# Reshaping a minibinder against a Sphingomonas phytanoyl-CoA dioxygenase

The surface this binder covers on Sphingomonas phytanoyl-CoA dioxygenase brings together a helix near the C-terminus, a short helical turn and several loops. Aromatic and aliphatic side chains lie among charged residues and exposed backbone.

Target sequence: MTLARQTAPRTGAWQRNGWVLMPGFLSGRELATLRGEADRLSADEALFAMRGSIPNSPARSDRLDPVIDISEPFRALAHDRRLLDLATELLGDEAQLLKDKLILKPPGASGYDAHQDGAYWQGLGIEPGDFITAILFLDDCTLDKGPIECVPGMHARLLTPPGVITDVDEGTLGAAFQAIEASAGDLFLLHSLTPHRSGPNLSTQMRRTLLLSYGLDARPDLYGRYRDWRQAYGTATS

Starting binder, 70 residues: MSEENREKLEEFLEVLKQAEKIKEKYPDKYEIKIVILPSKDGGGIVIYLFLVDKKQGDVAPLKVITLKKE

Computed backbone of the complex, before any changes:
């Protein structure tokens, strides 16, 4: 018998920090399936020519964005009730899928400067603080693999002017960045306003993550509006 | 031009003005793209303003408006 049956402590950690780590979220079988899927997709060089990010990494590709339209296992996870219910619980209202991507961080890949994800989506009429990103670790993420680094308690507002996406001035933050180590199969939930960054992968091993974002919007089909945006951008780059 | 369309366009142009200031301050980091497409329902056009982060390889819709046929 344990006396630890209180309300889920993740809500308190979420409110204080703007993130929460949930170890062992994926079963061993789920993890094996998703890792196999990532292997299959990574072997298809043509996909990265079509879906990769605009910047170059030292490797030939660093992401597939979007990815659930070409992967049934990733699509099933994106619509998994466990994730939708967590997003709804932490956001405090019914959440919808917003976006998806698979990130590859091979040895030597660079990281990202400090930013808040909420700054990116203002053009779709989504409030900057009204979404969460579920980060599923498909590989172990040790300190030498360029882990995500977050500043706790800095998720109440945008730190940049509305309509502007600039780097967060790290020298003005009220707390130090904390590196998030994780094991394969872990879930990390990140608030859209949490300032975060990452360094380079200094290891000899790949680190892969699946990112699934969920947001609040009274209008239906938030994901369809995200896909319209992605398609419109692809037309401009052709 | 209807009043609604004019208000939307003025909002778009103000966001564009701010985006141009950011690109001017960080010309090696950012690029601006504008895309105009027919609306899905055929009733007008949709105008997208994107900010391209060339260093991080990411793209953000800064403003999206729909203008209805006059």
């Amino acid at each position: 018998m344990t006396l630890a049956r209180q309300t889920a402590p993740r809500t308190g950690a979420w409110q204080r920090n703007g993130w929460v780590l949930m170890p062992g979220f994926l079963s061993g079988r789920e993890l094996a399936t998703l890792r196999g899927e990532a292997d299959r997709l990574s072997a298809d060089e043509a996909l990265f020519a079509m879906r990769g990010s605009i910047p170059n990494s030292p490797a030939r590709s660093d992401r597939l964005d979007p990815v659930i339209d070409i992967s049934e296992p990733f699509r099933a996870l994106a619509h998994d009730r466990r994730l939708l219910d967590l997003a709804t619980e932490l956001l405090g209202d019914e959440a919808q899928l917003l976006k998806d991507k698979l990130i590859l961080k091979p040895p030597g890949a660079s990281g990202y400067d400090a930013h808040q994800d909420g700054a990116y989506w203002q053009g779709l009429g989504i409030e900057p603080g009204d979404f969460i990103t579920a980060i599923l670790f498909l590989d172990d993420c040790t300190l030498d693999k360029g882990p995500i680094e977050c500043v706790p308690g800095m998720h109440a507002r945008l730190l940049t002017p509305p309509g502007v996406i600039t780097d967060v001035d790290e020298g003005t933050l009220g707390a130090a960045f904390q590196a998030i180590e994780a094991s394969a199969g872990d879930l990390f939930l990140l608030h859209s306003l949490t300032p975060h960054r990452s360094g380079p992968n200094l290891s000899t091993q790949m680190r892969r993550t699946l990112l699934l974002s969920y947001g609040l919007d009274a209008r239906p089909d938030l994901y369809g509006r995200y896909r319209d945006w992605r398609q419109a951008y692809g037309t401009a780059t052709s | 031009m209807s009043e609604e369309n004019r208000e939307k366009l003025e909002e778009f142009l103000e966001v564009l003005k701010q985006a141009e200031k950011i690109k001017e301050k960080y010309p090696d980091k950012y690029e601006i793209k504008i895309v105009i497409l027919p609306s899905k329902d055929g009733g007008g056009i949709v105008i997208y303003l994107f900010l391209v982060d060339k260093k991080q390889g990411d793209v953000a819709p800064l403003k999206v408006i729909t203008l209805k046929k006059e």

At the outset, the binder's strands rest against target W229, A232 and Y233 on one side and target Y120 and I165 on the other. Each mutant is compared with the parent, the best design so far, and all substitutions are in the binder. The structures are computed, and every effect reported here reflects a model's assessment of the interface, not a measurement.

## 1. What does Y48H+F50V do on the second strand?

Prediction: Y48H+F50V ranks far worse, and the parent stays.

In the parent, binder Y48 lies against target A232, while binder F50 spans target W229, A232 and Y233. The model cannot place the mutant reliably, so its contacts are unknown. Shrinking both rings plausibly removes too much nonpolar surface, though neither substitution can be blamed individually.

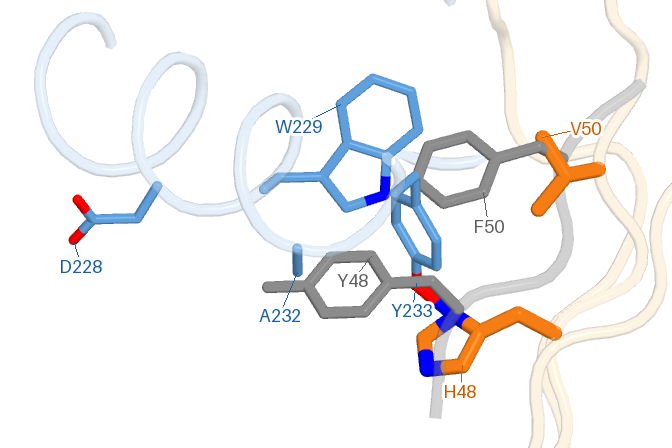
F50V and Y48H near target D228, W229, A232 and Y233, with old side chains in gray, new ones in orange and target residues in blue. In every panel, a dashed line is a polar contact in that particular model; the text counts only contacts that most of the models share.

## 2. How does the larger side chain of L51F fare?

Prediction: L51F leaves predicted affinity essentially unchanged and is not kept.

On the second strand, leucine only grazes target I165, whereas phenylalanine settles against it. Binder L62 also gains contact with target V164, but binder Y30 loses its hydrogen bond to the target I165 backbone. The gains and the loss may cancel.

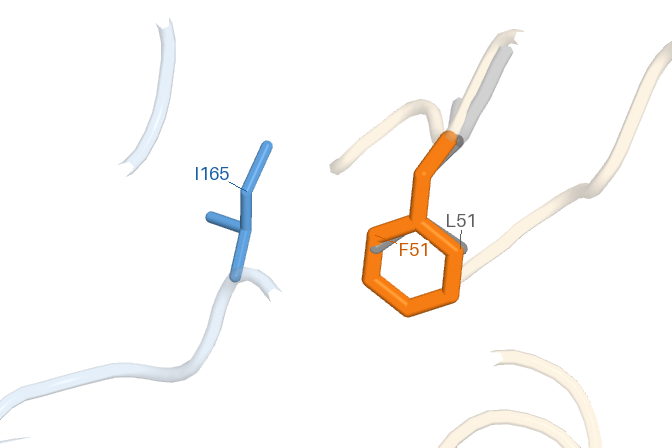
L51F beside target I165.

## 3. What happens when K63M removes a charge?

Prediction: K63M ranks level with the parent, which stays.

Lysine and methionine alike only brush target G123 from the third strand, so this charge seems to matter little. A hydrogen bond appears between binder D53 and target Y120 without a clear benefit.

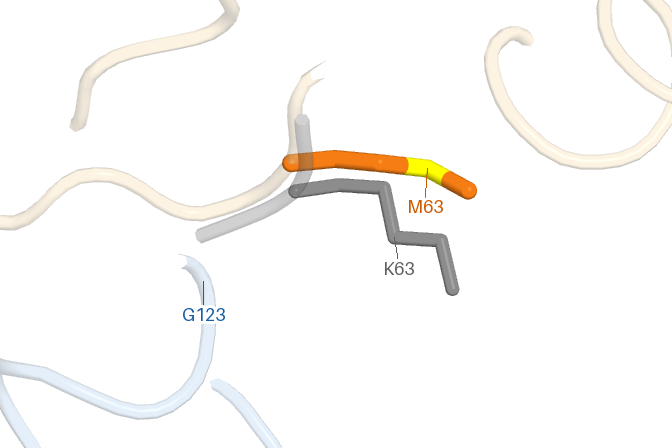
K63M beside target G123.

## 4. What does K55T change in the loop between strands?

Prediction: With K55T, predicted affinity holds steady, so lysine remains.

The lysine has no consistent partner on the target, and threonine only skims target P58. Binder Q56 picks up a hydrogen bond to target D167, but position 55 itself appears peripheral.

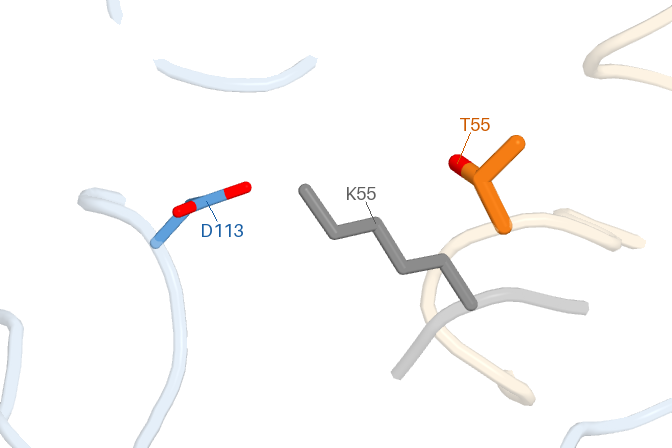
K55T with target D113.

## 5. How does G57Q+V59I affect the third strand?

Prediction: Predicted affinity increases with G57Q+V59I, which becomes the parent.

Glycine 57 only lightly meets target S53, I54 and R63, while the glutamine uses its backbone to hydrogen-bond to target S53. Valine 59 sits against target W229 and Y233, and isoleucine against target R230 and Y233. Its extra carbon may suit the nonpolar stretch of the arginine side chain.

Elsewhere, binder D53 hydrogen-bonds to target Y120 and binder Q56 meets target H115, although binder D58 comes close to the like-charged target D65. This mutant alone cannot divide the credit between its substitutions.

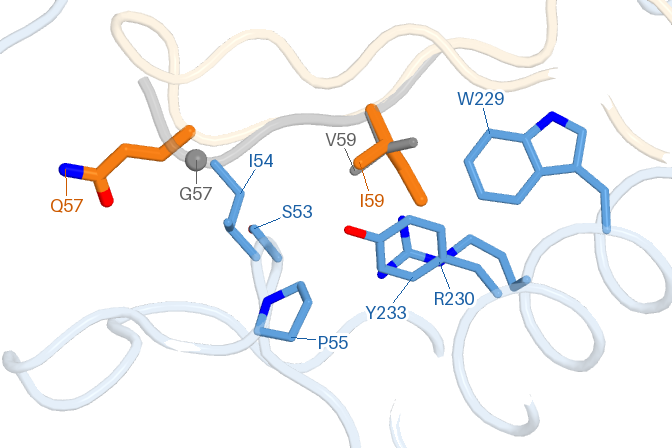
V59I and G57Q among target S53, I54, P55, W229, R230 and Y233.

## 6. What follows from K54E+I59V?

Prediction: K54E+I59V ranks far worse and is dropped.

Valine 59 keeps target Y233 but lets go of R230. In the binder loop, K54 has no stable contact, and glutamate only grazes target I54. Binder A60 gains target W121 and W229, but hydrogen bonds disappear between binder D53 and target Y120 and between binder Q56 and the target D113 backbone. Q56 also leaves target H115. The shorter side chain, the charge reversal or both could be responsible.

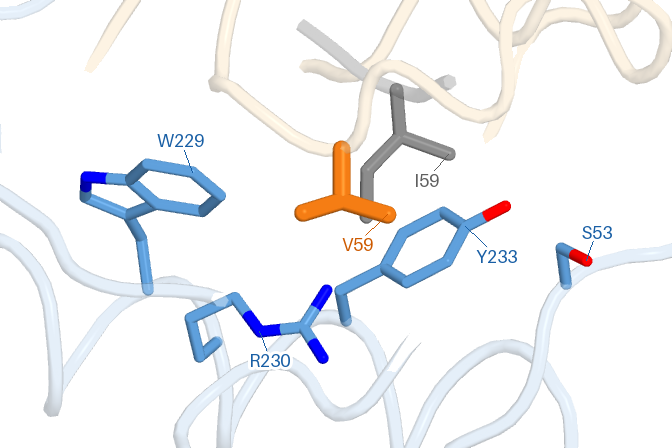
I59V with target S53, W229, R230 and Y233.

## 7. What if K33L+F50K moves a lysine between strands?

Prediction: K33L+F50K brings a large decrease in predicted affinity, and the parent stands.

Binder K33, on the first strand, normally lies along target Y233, which F50 also touches. The mutant yields no trustworthy binding arrangement. Burying a charge against target W229, A232 and Y233 would probably be costly, but K33L may contribute too.

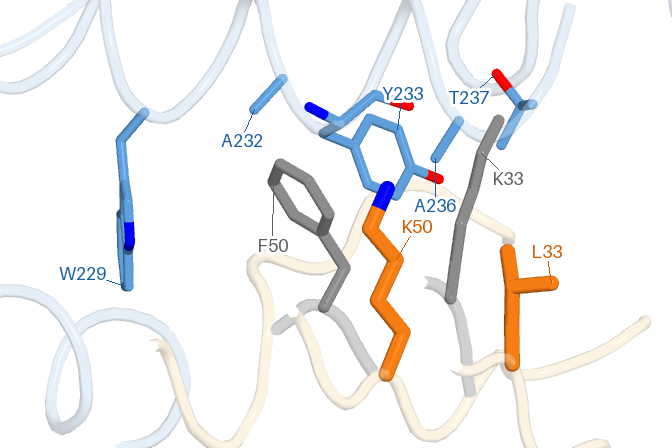
F50K and K33L near target W229, A232, Y233, A236 and T237.

## 8. How do the two valines of I59V+L62V compare?

Prediction: I59V+L62V ranks worse and is set aside.

Valine 59 touches target I54 and Y233, again giving up R230. Position 62 stays marginal: leucine brushes target G123, and valine brushes Q122, G123, G163 and V164. Binder Q56 loses target H115. Suspicion falls on I59V, though it is again not tested alone.

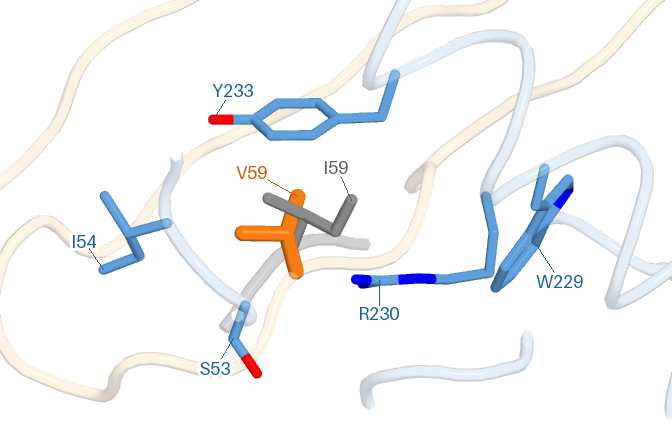
I59V with target S53, I54, W229, R230 and Y233.

## 9. What does the isomer swap I59L do?

Prediction: Predicted affinity decreases with I59L, so isoleucine stays.

Leucine retains target Y233 but loses R230. The two side chains are the same size, so this single substitution points to shape. Valine branches next to the backbone like isoleucine but is shorter, while leucine branches farther out. Reaching R230 seems to take both early branching and length.

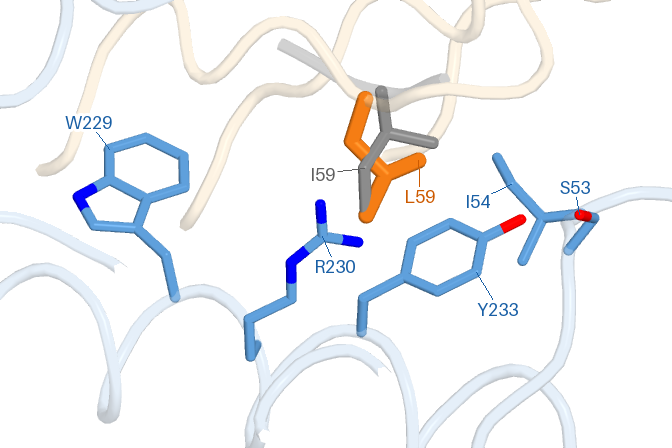
I59L with target S53, I54, W229, R230 and Y233.

## 10. Where does K29L+V35I land?

Prediction: K29L+V35I ranks alongside the parent and is not carried forward.

Binder K29, in a loop, touches target T166 and forms a salt bridge with target D167, and leucine does neither. On the first strand, either residue at 35 meets target A236. Binder Q56 loses target H115, while binder I22 gains target G163. A new salt bridge from binder K55 to target D113 may offset the lost one.

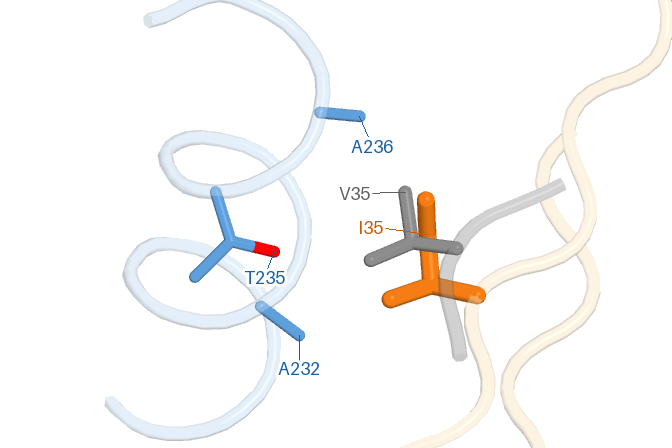
V35I near target A232, T235 and A236.

## 11. What comes of I36T+P61L?

Prediction: I36T+P61L ranks better and takes over as the parent.

Position 36, on the first strand, has no lasting target contact before or after. On the third strand, proline 61 rests against target W121 and W229 and makes a backbone hydrogen bond with G123. Leucine lies against target G123 and W229, and its backbone bonds with those of Y120, Q122 and G123.

Proline lacks a backbone NH, so replacing it supplies a donor and relaxes the chain's geometry. That makes P61L the likelier cause, although it is not isolated. Binder I59 also gains target I54, and binder D58 switches its salt bridge from target R63 to K99.

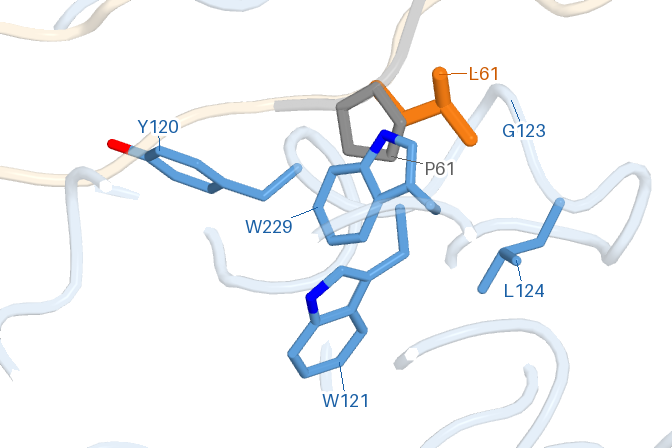
P61L with target Y120, W121, G123, L124 and W229.

## 12. What does the extra carbon of D53E do?

Prediction: D53E decreases predicted affinity, and aspartate is retained.

At the end of the second strand, both acids touch and hydrogen-bond to target Y120, and glutamate even escapes the nearby negative charge of target D167. However, binder Y30 loses target T166, binder Q56 loses target H115 and binder D58 loses target S53. The longer side chain may keep its own bond by displacing its neighbors.

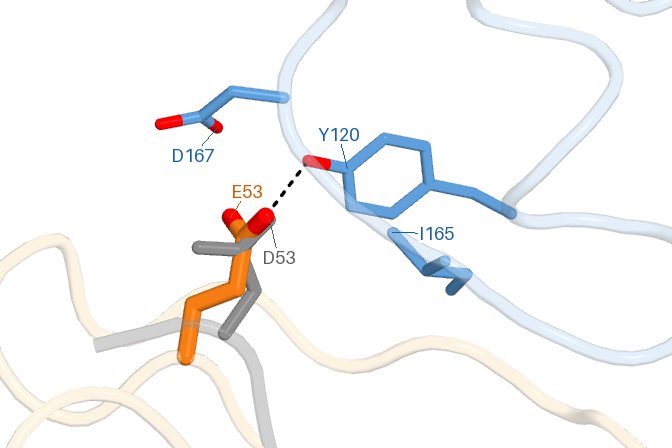
D53E near target Y120, I165 and D167.

## 13. How does the binder's helix respond to I22S?

Prediction: Predicted affinity increases with I22S, making it the new parent.

Isoleucine presses against target V164 and T166, whereas serine only skims G163 and V164. Polar contacts form nearby: binder Y26 hydrogen-bonds to target D167, and binder K29 gains a salt bridge to target D113 and a hydrogen bond to T166. Binder Y30 and D53 lose packing with target T166 and Y120, respectively. Removing bulk may let the helix and the following loop settle closer to their polar partners.

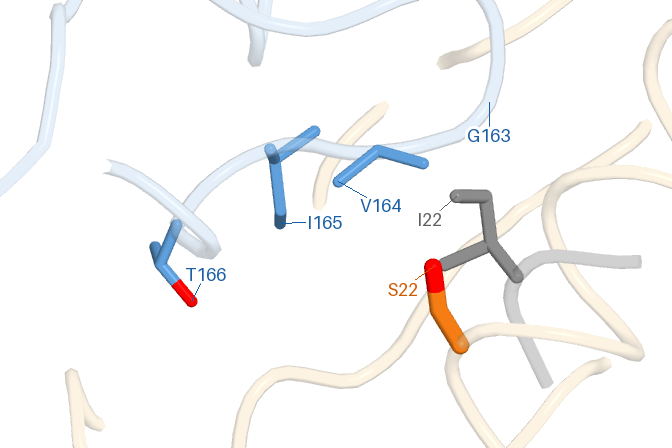
I22S beside target G163, V164, I165 and T166.

## 14. What is the effect of A60V?

Prediction: A60V ranks far worse, so alanine stays.

On the third strand, alanine touches both target Y120 and I165, but valine keeps only Y120. Binder Y26 loses its hydrogen bond to target D167, binder K29 its salt bridge to target D113, and binder Q18 its contact with target P162. New contacts from binder S22, Y26 and D53 to target V164, I165 and T166, respectively, do not compensate. Valine probably overfills a tight space and shifts the target loop relative to the binder.

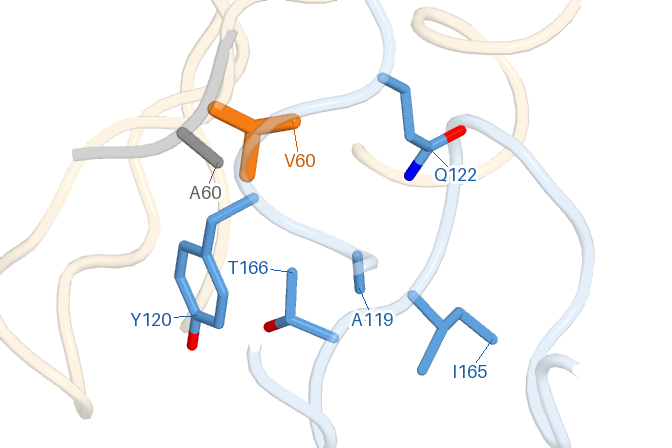
A60V among target A119, Y120, Q122, I165 and T166.

## 15. What does F50N+L61I do around target W229?

Prediction: F50N+L61I makes no appreciable difference to predicted affinity, and the parent is kept.

Asparagine 50 trades phenylalanine's packing against target W229 for a hydrogen bond and still touches Y233. Isoleucine 61 preserves leucine's backbone bonds and adds contact with target W121 and L124. Binder Y26 and Y30 gain packing with target T166, and binder D53 with target Y120. Against that, binder Y30 and K33 lose hydrogen bonds to the target backbone, and binder Q18 loses target P162. A ring at 50 is therefore not indispensable here, though L61I could be masking a cost.

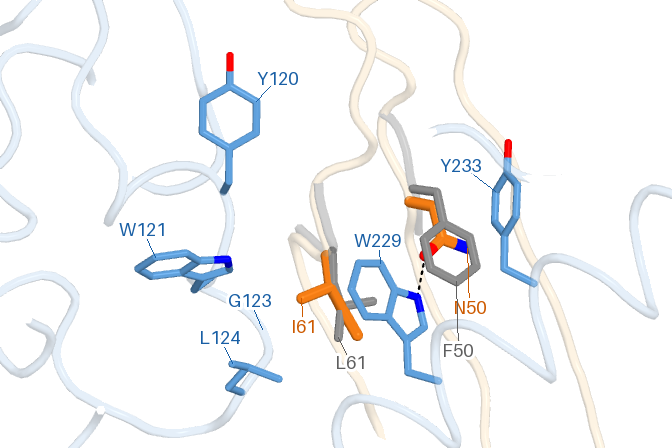
L61I and F50N with target Y120, W121, G123, L124, W229 and Y233.

## The resulting design

The best design is mutant 13, which carries I22S+I36T+G57Q+V59I+P61L. It ranks far better than the start, and its interface is modelled with confidence.

Final sequence: MSEENREKLEEFLEVLKQAEKSKEKYPDKYEIKIVTLPSKDGGGIVIYLFLVDKKQQDIALLKVITLKKE

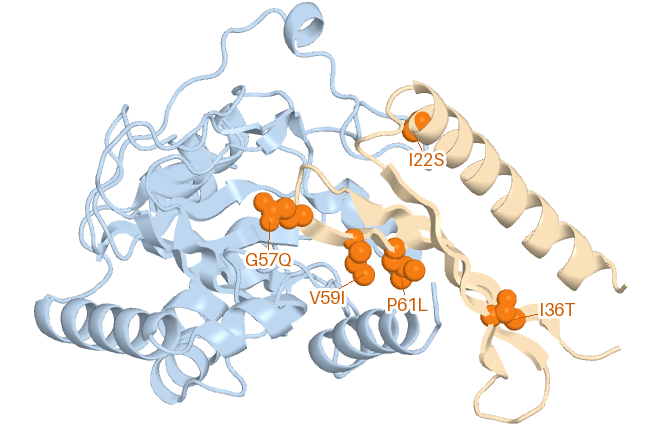
The final complex, with the target in pale blue, the binder in pale orange and side chains that differ from the start as orange spheres.

## What this target wants from a binder

The predictions favor a closely fitted third strand. Isoleucine suits binder position 59, against target R230 and Y233, and alanine suits 60, against target Y120 and I165. At 61, they favor a residue such as leucine that can bond through its backbone to the target's Y120–G123 turn while covering W229.

Binder K33, Y48 and F50 cover the target's C-terminal helix, and the paired substitutions that rank far worse there argue for caution. Asparagine at 50 is tolerated, at least alongside I61.

Polar residues complete the modelled interface. Binder D53 bonds to target Y120, Q56 to target H115 and the D113 backbone, and D58 to target R63, K99, K101 and R230. A small serine at binder 22 appears to help Y26 and K29 reach target D167, T166 and D113. The substitutions tried at binder 51, 55 and 63 matter little.

The predictions argue against extra bulk at 22 or 60, a longer acid at 53 and leucine at 59. Less directly, they also count against valine at 59, proline at 61 and lysine at 50.